Designing a minibinder for a nuclear transport factor 2 family protein

The target is a nuclear transport factor 2 family protein from an unclassified Novosphingobium.

Target sequence: MQDAYEIQQVINTYSQAASIGDWDRAVGTYLPDGVWAIPHLGMTLDGAEAIRAALVQFMDTMDYVLQLNTPALVTVTGDTARATSSIRESGKTKGKLQAFEYLGMYEDELVRTAQGWRFSERVFRGIGTSHFPMESGEAH

Starting binder: SEDKAEKLEEYIEIIKAELLERYGEVTADDTPAAIFLAVIAINRGPKSEEEVLEFADEYLEDEDDLEDALEEFPV

This is the structural model for those sequences.
């Protein structure tokens, strides 16, 4: 129960930090050698610094991204855990009057460390996408 | 991991420079595409600048479909 709550807070931290561009905090949820993968795009990045570089570069092209996660289904085995959560992400590319929505799931593996639970791996599984008109790209 | 981050940034800039030369500009849609291609290229092992450009050229020939897919890069 306490471990599942702490793991949920790690997931919440990532989603919120990524949405507001706090890359140190977002990437801090990974182990230094953590892995981020998006299989349907053929993407696998090994290491928190590579993950940070990709996030910074991608998010610099966006007016905003907002990632929402559901409560996770968590299974804890000693000092390791697996978690799955549903993701609804909205964003808007700079220079376009169109926003997007990305629906998917994160399948997470985590390890207990002296500093708390950390992602050893996050795998994003895409479900679907859509586009819709957006009058303004600047968030307020 | 620091070496991969530096190579990722290097590959992105190589691809963006090619887009600029080929099309005269780099648009907001082109940067996510450059990031996607650079990530794929790194996953396939170390590459010279020429090899990065050869790899990217295969995808840039089908630019319309690639741009649509890459606007939807989840974080």
């Amino acid at each position: 129960m306490q471990d599942a709550y702490e793991i949920q807070q790690v997931i919440n931290t990532y989603s919120q930090a990524a949405s507001i561009g706090d890359w140190d905090r977002a990437v801090g949820t990974y182990l230094p050698d953590g892995v981020w993968a998006i299989p349907h795009l053929g993407m696998t990045l090994d290491g928190a610094e590579a993950i940070r570089a990709a996030l910074v570069q991608f998010m610099d092209t966006m007016d905003y991204v907002l990632q929402l996660n559901t409560p996770a289904l968590v299974t804890v085995t000693g000092d390791t855990a697996r978690a799955t959560s549903s993701i609804r992400e909205s964003g808007k590319t700079k220079g376009k009057l169109q926003a997007f929505e990305y629906l998917g799931m994160y399948e997470d593996e985590l390890v207990r460390t002296a500093q708390g639970w950390r992602f050893s791996e996050r795998v994003f599984r895409g479900i679907g996408t859509s586009h819709f008109p957006m009058e303004s790209g600047e968030a307020h | 991991s620091e070496d991969k981050a530096e190579k990722l940034e290097e590959y992105i800039e190589i691809i963006k420079a090619e887009l600029l030369e080929r099309y005269g500009e780099v648009t907001a849609d082109d940067t996510p595409a450059a990031i996607f291609l650079a990530v794929i290229a790194i996953n396939r092992g170390p590459k010279s600048e020429e090899e990065v450009l050869e790899f990217a050229d295969e995808y840039l020939e089908d630019e319309d479909d690639l741009e649509d897919a890459l606007e939807e890069f989840p974080v």

Every structure and binding verdict here is a prediction drawn from a computed model, not a measurement.

1. Can you tell whether S1I damages the starting binder's interface with the target? Result: No, predicted binding holds. The binder's first residue only grazes target D46, G47 and E49 as serine, and has no lasting contact as isoleucine. A hydrophobic side chain seems to find little to do here, and the starting design stays.

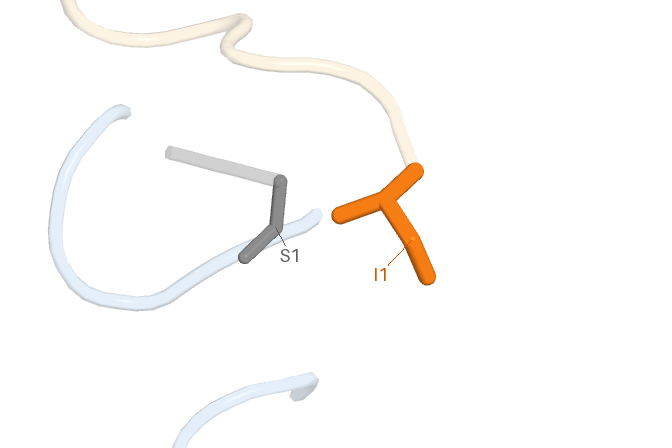
S1I, with the old binder laid onto the new pose, the old side chain gray and the new one orange; target residues, blue in other close-ups, are too distant to draw. Here and below, any dashes link polar atoms that lie close in one sampled model; some don't hold up in repeat predictions, and the text doesn't count them.

2. Rank V75W against the starting design: which binds more strongly? Result: The starting design is predicted to. V75, the binder's last residue, rests against target L55 and F58 while its backbone hydrogen-bonds to target Y14, E89 and Y106. With tryptophan, the binder cannot be placed reliably. The large double ring probably overfills this site.

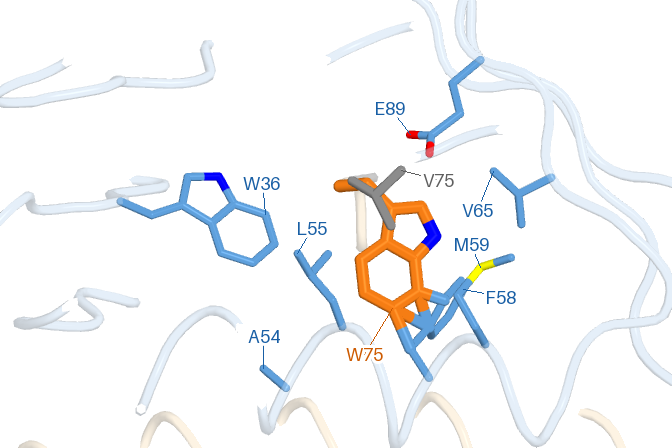
V75W among target residues including W36, L55, F58 and E89.

3. Would you tag the E2S mutant better, worse or tie? Result: A predicted tie. Both glutamate and serine, in the binder's first helix, merely brush target E49. Removing a negative charge near another might sound helpful, but the contact appears too marginal to reward it. E2 stays.

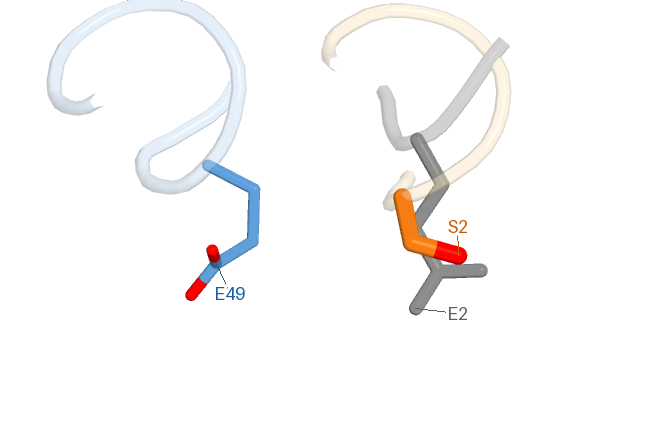
E2S beside target E49.

4. Does L8P harm the interface? Result: Yes, binding is expected to suffer. L8 lays the binder's first helix against target A53 and A54, whereas the mutant has no dependable modelled position. Proline lacks leucine's reach and the backbone hydrogen bond donor a helix needs, so it may spoil both packing and helix.

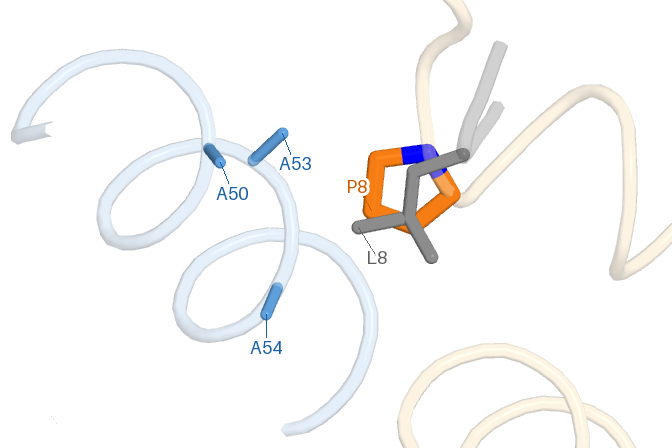
L8P facing target A50, A53 and A54.

5. Which binds more tightly, V75K or the best design so far? Result: The best design so far, still the starting one, has the stronger predicted binding. Valine's fit against target L55 and F58 gives way to an uncertain binding arrangement. A long, charged side chain probably suits those hydrophobic neighbors poorly, even with acidic target E89 nearby.

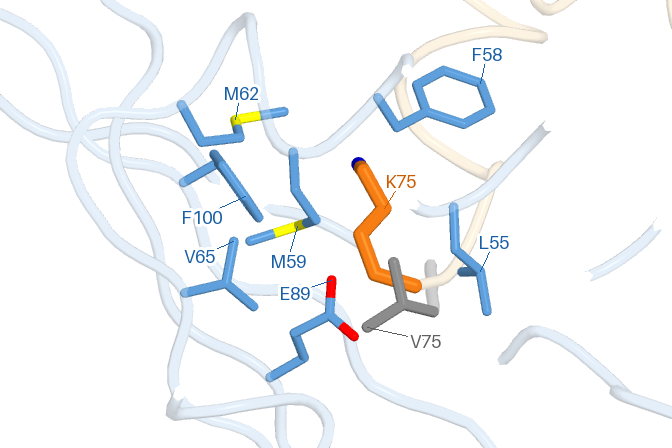
V75K with target residues including L55, F58 and E89.

6. Better, worse or tie: where does I12Y belong? Result: Worse, by prediction. I12, on the binder's first helix, leans on target Q57. Tyrosine may be too bulky for that spot, though the mutant's placement is too uncertain to show a clash.

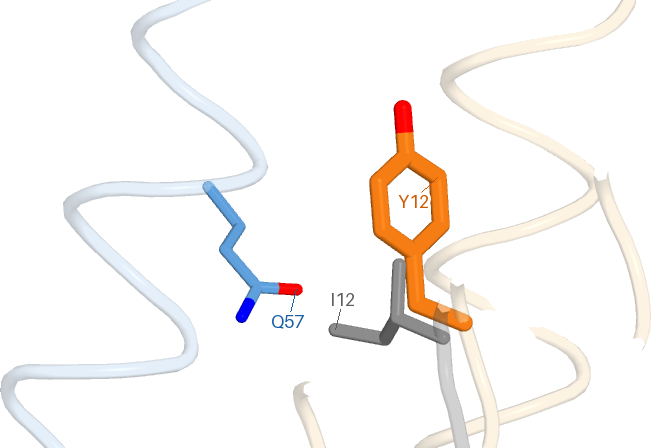
I12Y next to target Q57.

7. Would you expect S1A/P74R to damage the interface? Result: Yes, predicted binding suffers. Binder S1 hardly meets the target, but P74, in the binder's tail loop, nestles against target I38, Y102 and F124. The mutant yields no trustworthy complex. Trading a compact ring for a flexible, charged arginine is the likelier cause, although neither replacement is tested alone.

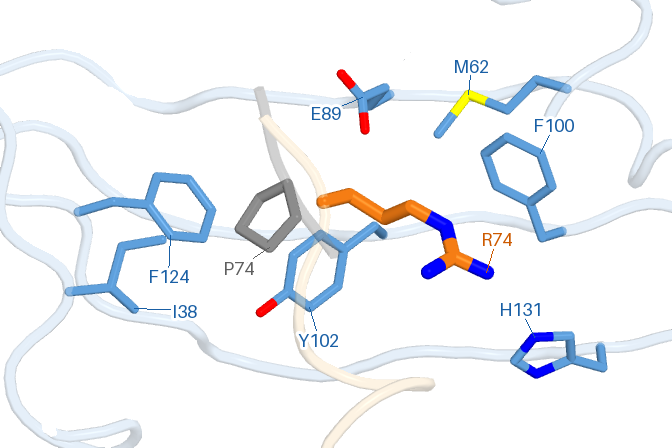
P74R among target residues including I38, Y102 and F124.

8. Set E72F against the best design so far: which is the stronger binder? Result: The mutant appears stronger in the model. In the binder's tail, E72 touches and hydrogen-bonds to target Y102, T129 and H131. Phenylalanine instead spreads across target H40, Y102, F124, G126, G128 and T129, its backbone bonding to H40. The backbones of binder E71 and F73 gain bonds to target T129 and Y102, respectively, while binder P74 loses its packing against Y102. A flat ring plausibly suits this surface of aromatic residues and glycines. E72F is carried forward.

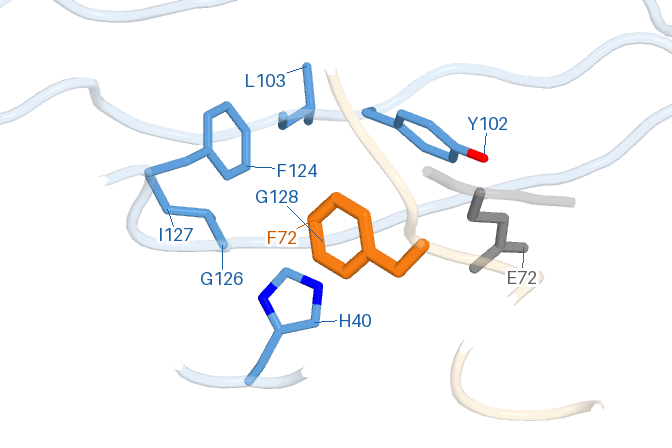
E72F against target residues including H40, Y102, F124 and G128.

9. Which label fits P32K: better, worse or tie? Result: Better, and by a large predicted margin. P32, in the binder's second helix, contacts target F58 and T61. Lysine keeps both and reaches target T93, forming a hydrogen bond. Binder A28, F36 and I40 pick up target T61, M43 and G42, respectively, while binder K4 and A5 let go of target A50. Lysine's hydrocarbon stem can pack while its tip bonds, and removing proline may also steady the helix. P32K is kept alongside E72F.

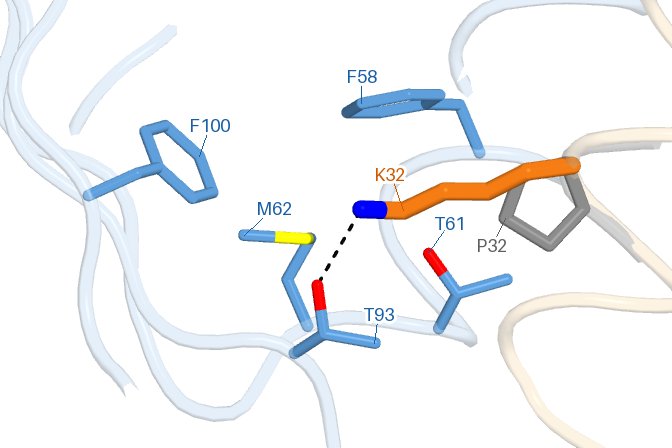
P32K with target residues including F58, T61 and T93.

10. Is K4I harmful to the interface? Result: No, binding is predicted to hold. On the binder's first helix, a salt bridge to target D46 is exchanged for packing against target A50. Binder A5 also gains A50, and binder L8 shifts from it to target A54. Gains and losses seem to cancel, and K4 stays.

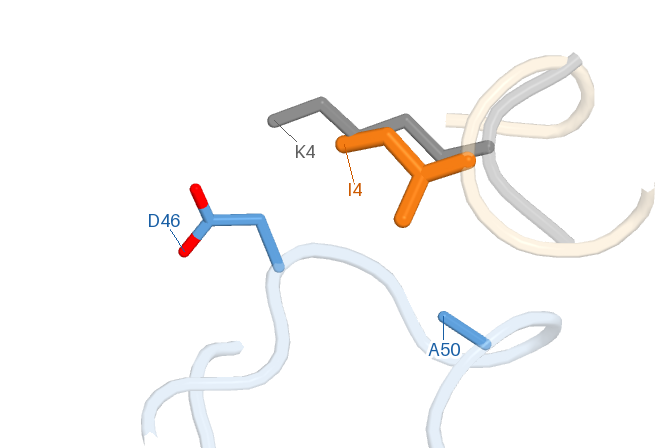
K4I near target D46 and A50.

11. Which ranks higher for binding, F72G or the best design so far? Result: The best design so far is computed to bind more strongly. Glycine gives up the ring's broad contact and only skims target F100 and Y102. Binder E71 and F73 also lose backbone bonds to target Y102, although F73 gains target W36. The ring probably both covers the surface and holds the tail in position.

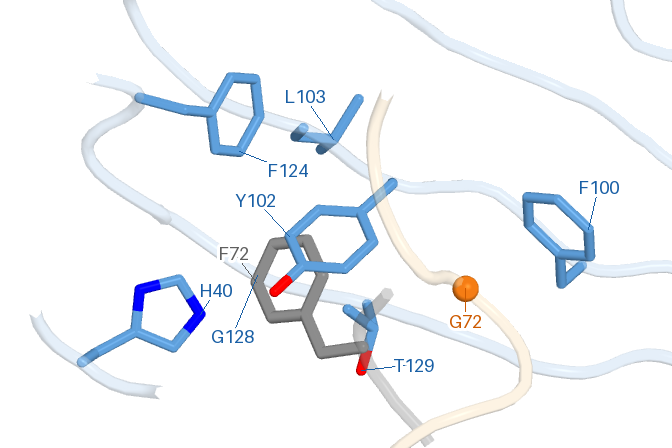
F72G with target residues including H40, F100, Y102 and F124.

12. How would you tag F36Y: better, worse or tie? Result: A tie in predicted binding. Either ring on the binder's second helix lies against target L41 and M43. The added hydroxyl finds no target hydrogen bond, and binder I12 loses touch with target Q57 at no evident cost. F36 is retained.

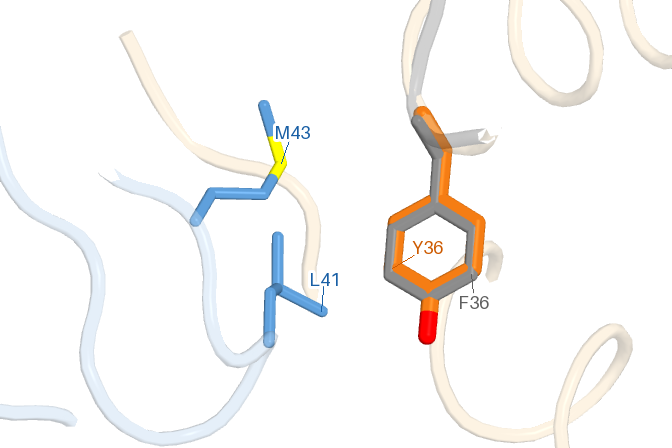
F36Y beside target L41 and M43.

13. Can you say whether A69G weakens the interface? Result: Yes, modelled binding suffers. Either residue, in the binder's fourth helix, scarcely reaches target L41. The losses lie elsewhere: hydrogen bonds from binder K16 to target Q57 and from the binder's F72 backbone to target H40, and binder A28's packing against target K94. Glycine's flexibility may loosen the helix leading into the tail.

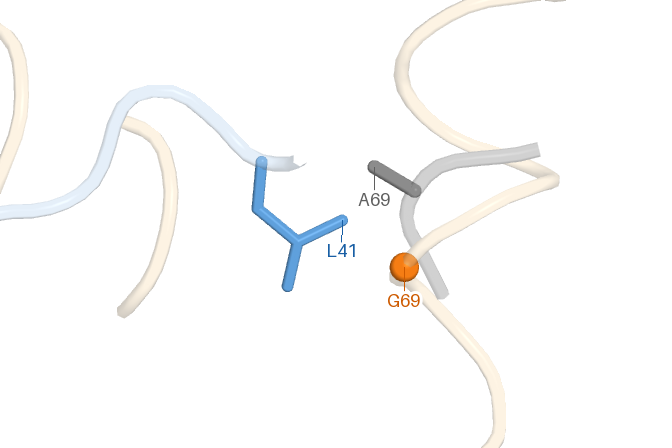
A69G near target L41.

14. Rank V39I/E63K against the best design so far: which binds more strongly? Result: The mutant is predicted to. On the binder's second helix, isoleucine meets target M43 and L45 just as valine does, perhaps filling the space more fully. Position 63, in the fourth helix, has no stable target contact with either charge. Binder L70 gains packing against target L41, and binder E71 a hydrogen bond to target H131, while binder K32, F36 and I40 shed some packing. Neither replacement can be credited alone, and both are carried forward.

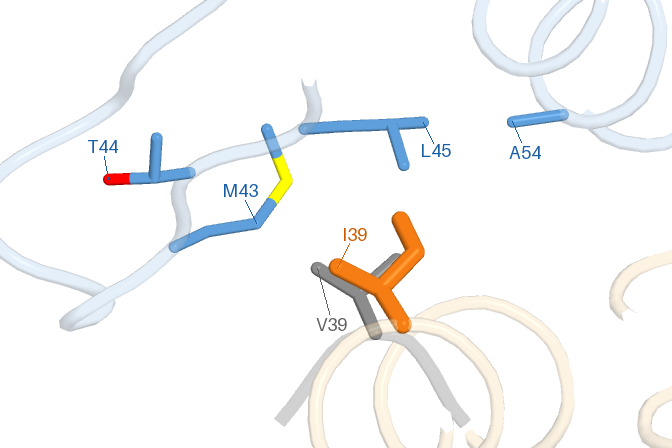
V39I with target M43, T44, L45 and A54.

15. Is F72Y/V75S better, worse or a tie? Result: Worse, the prediction says. Tyrosine bonds to target H131 but leaves target H40, F124, G126 and G128. Serine preserves the terminal backbone bonds and adds a hydrogen bond to target E89, yet gives up valine's packing against target W23, L55 and F58. New polar bonds apparently fail to repay the lost packing, though the blame cannot be divided between the replacements.

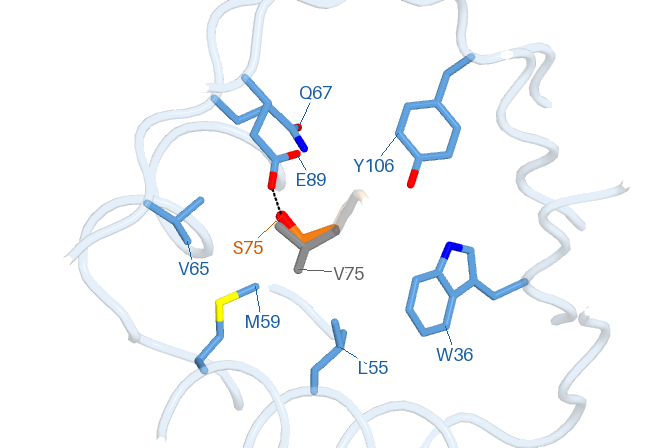
V75S among target residues including L55, E89 and Y106.

16. Does F55Y damage the interface? Result: Yes, computed binding falls. Neither residue at this position in the binder's third helix keeps contact with the target, so the contacts do not explain the drop.

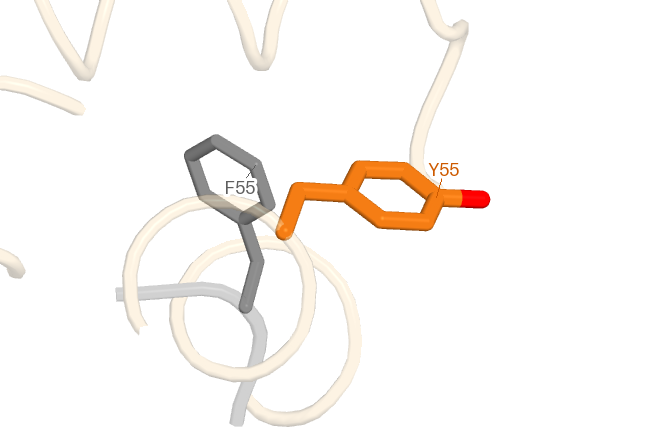
F55Y, with no target residue near enough to draw.

17. Between F72M/V75L and the best design so far, which holds the target more tightly? Result: The best design so far, in the model. Methionine retains phenylalanine's target partners. Leucine keeps the backbone bonds and target F58, but exchanges target W23 and L55 for A18, V65, Q67 and E89. Binder E71 also loses its bond to target H131. Shape seems to matter as well as hydrophobicity, though either replacement could be responsible.

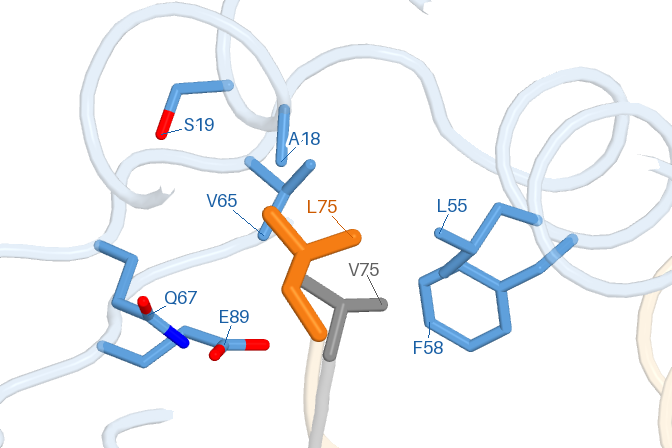
V75L with target residues including A18, F58, V65 and Q67.

18. On the present design, does E2S earn better, worse or tie? Result: Predicted worse. Binder E2 now has no persistent target contact, while serine makes a backbone hydrogen bond to target E49, a gain that does not account for the decline. The same replacement ties in mutant 3, so a verdict need not transfer between designs.

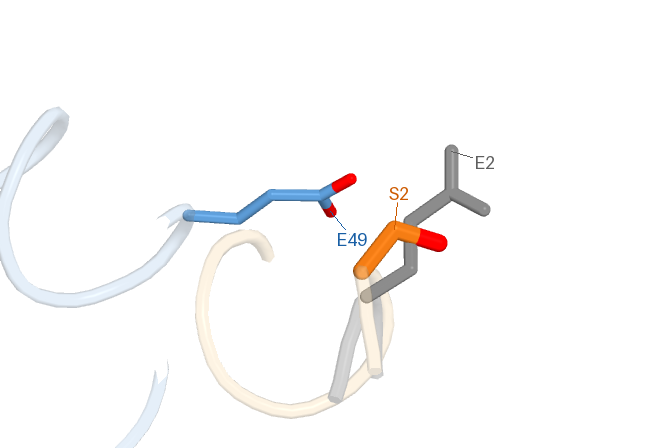
E2S alongside target E49.

19. Would A28Y/I35V hurt the interface? Result: Yes, binding is expected to weaken. Both positions in the binder's second helix keep their target partners: T61 and K94 for residue 28, and A54, Q57 and F58 for residue 35. Binder F72 gains target S130, but binder L70 loses target L41 and binder V75 loses target F58. Enlarging one side chain while trimming the other may shift how the binder sits; their separate effects are unknown.

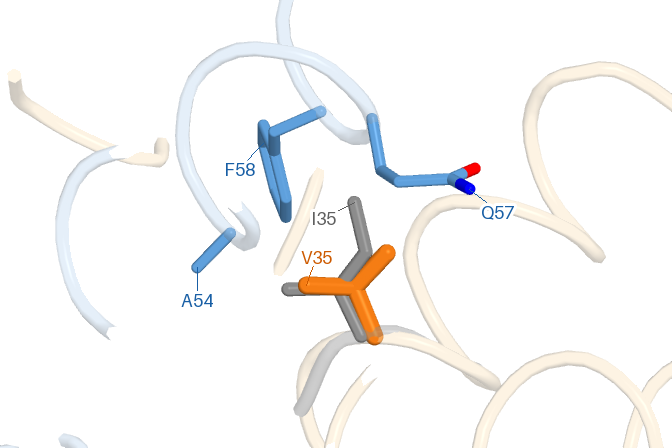
I35V facing target A54, Q57 and F58.

The best design overall is mutant 14, which carries P32K/V39I/E63K/E72F. It is predicted to bind far better than the starting design, and its interface is modelled with confidence.

Final binder: SEDKAEKLEEYIEIIKAELLERYGEVTADDTKAAIFLAIIAINRGPKSEEEVLEFADEYLEDKDDLEDALEFFPV

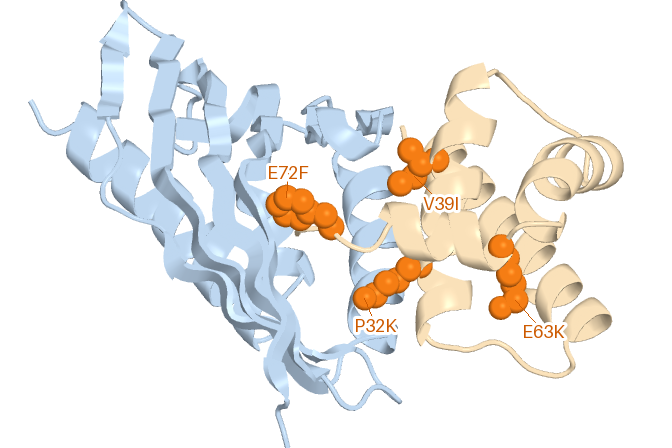
The whole final complex, with the target pale blue, the binder pale orange and side chains that differ from the start as orange spheres.

So what does this target want? The predictions favor a closely fitted, hydrophobic binder tail: phenylalanine at 72 across target H40, Y102 and F124; F73 against target I38, L41, M43 and F58; proline at 74; and a compact valine at 75, its backbone bonded to target Y14, E89 and Y106.

On the binder's second helix, they favor lysine at 32, reaching target T93, and hydrophobic side chains at 35, 36 and 39, with either phenylalanine or tyrosine accepted at 36. Isoleucine at 39 is supported only together with lysine at 63. On the first helix, aliphatic L8 and I12 cover the target helix from A50 to Q57, while position 4 can offer either a salt bridge or packing.

The predictions argue against bulky or charged side chains at binder position 75, glycine at 69 or 72, proline at 8, and tyrosine at 12 or 55. They also suggest caution about trading the tail's packing for extra hydrogen bonds.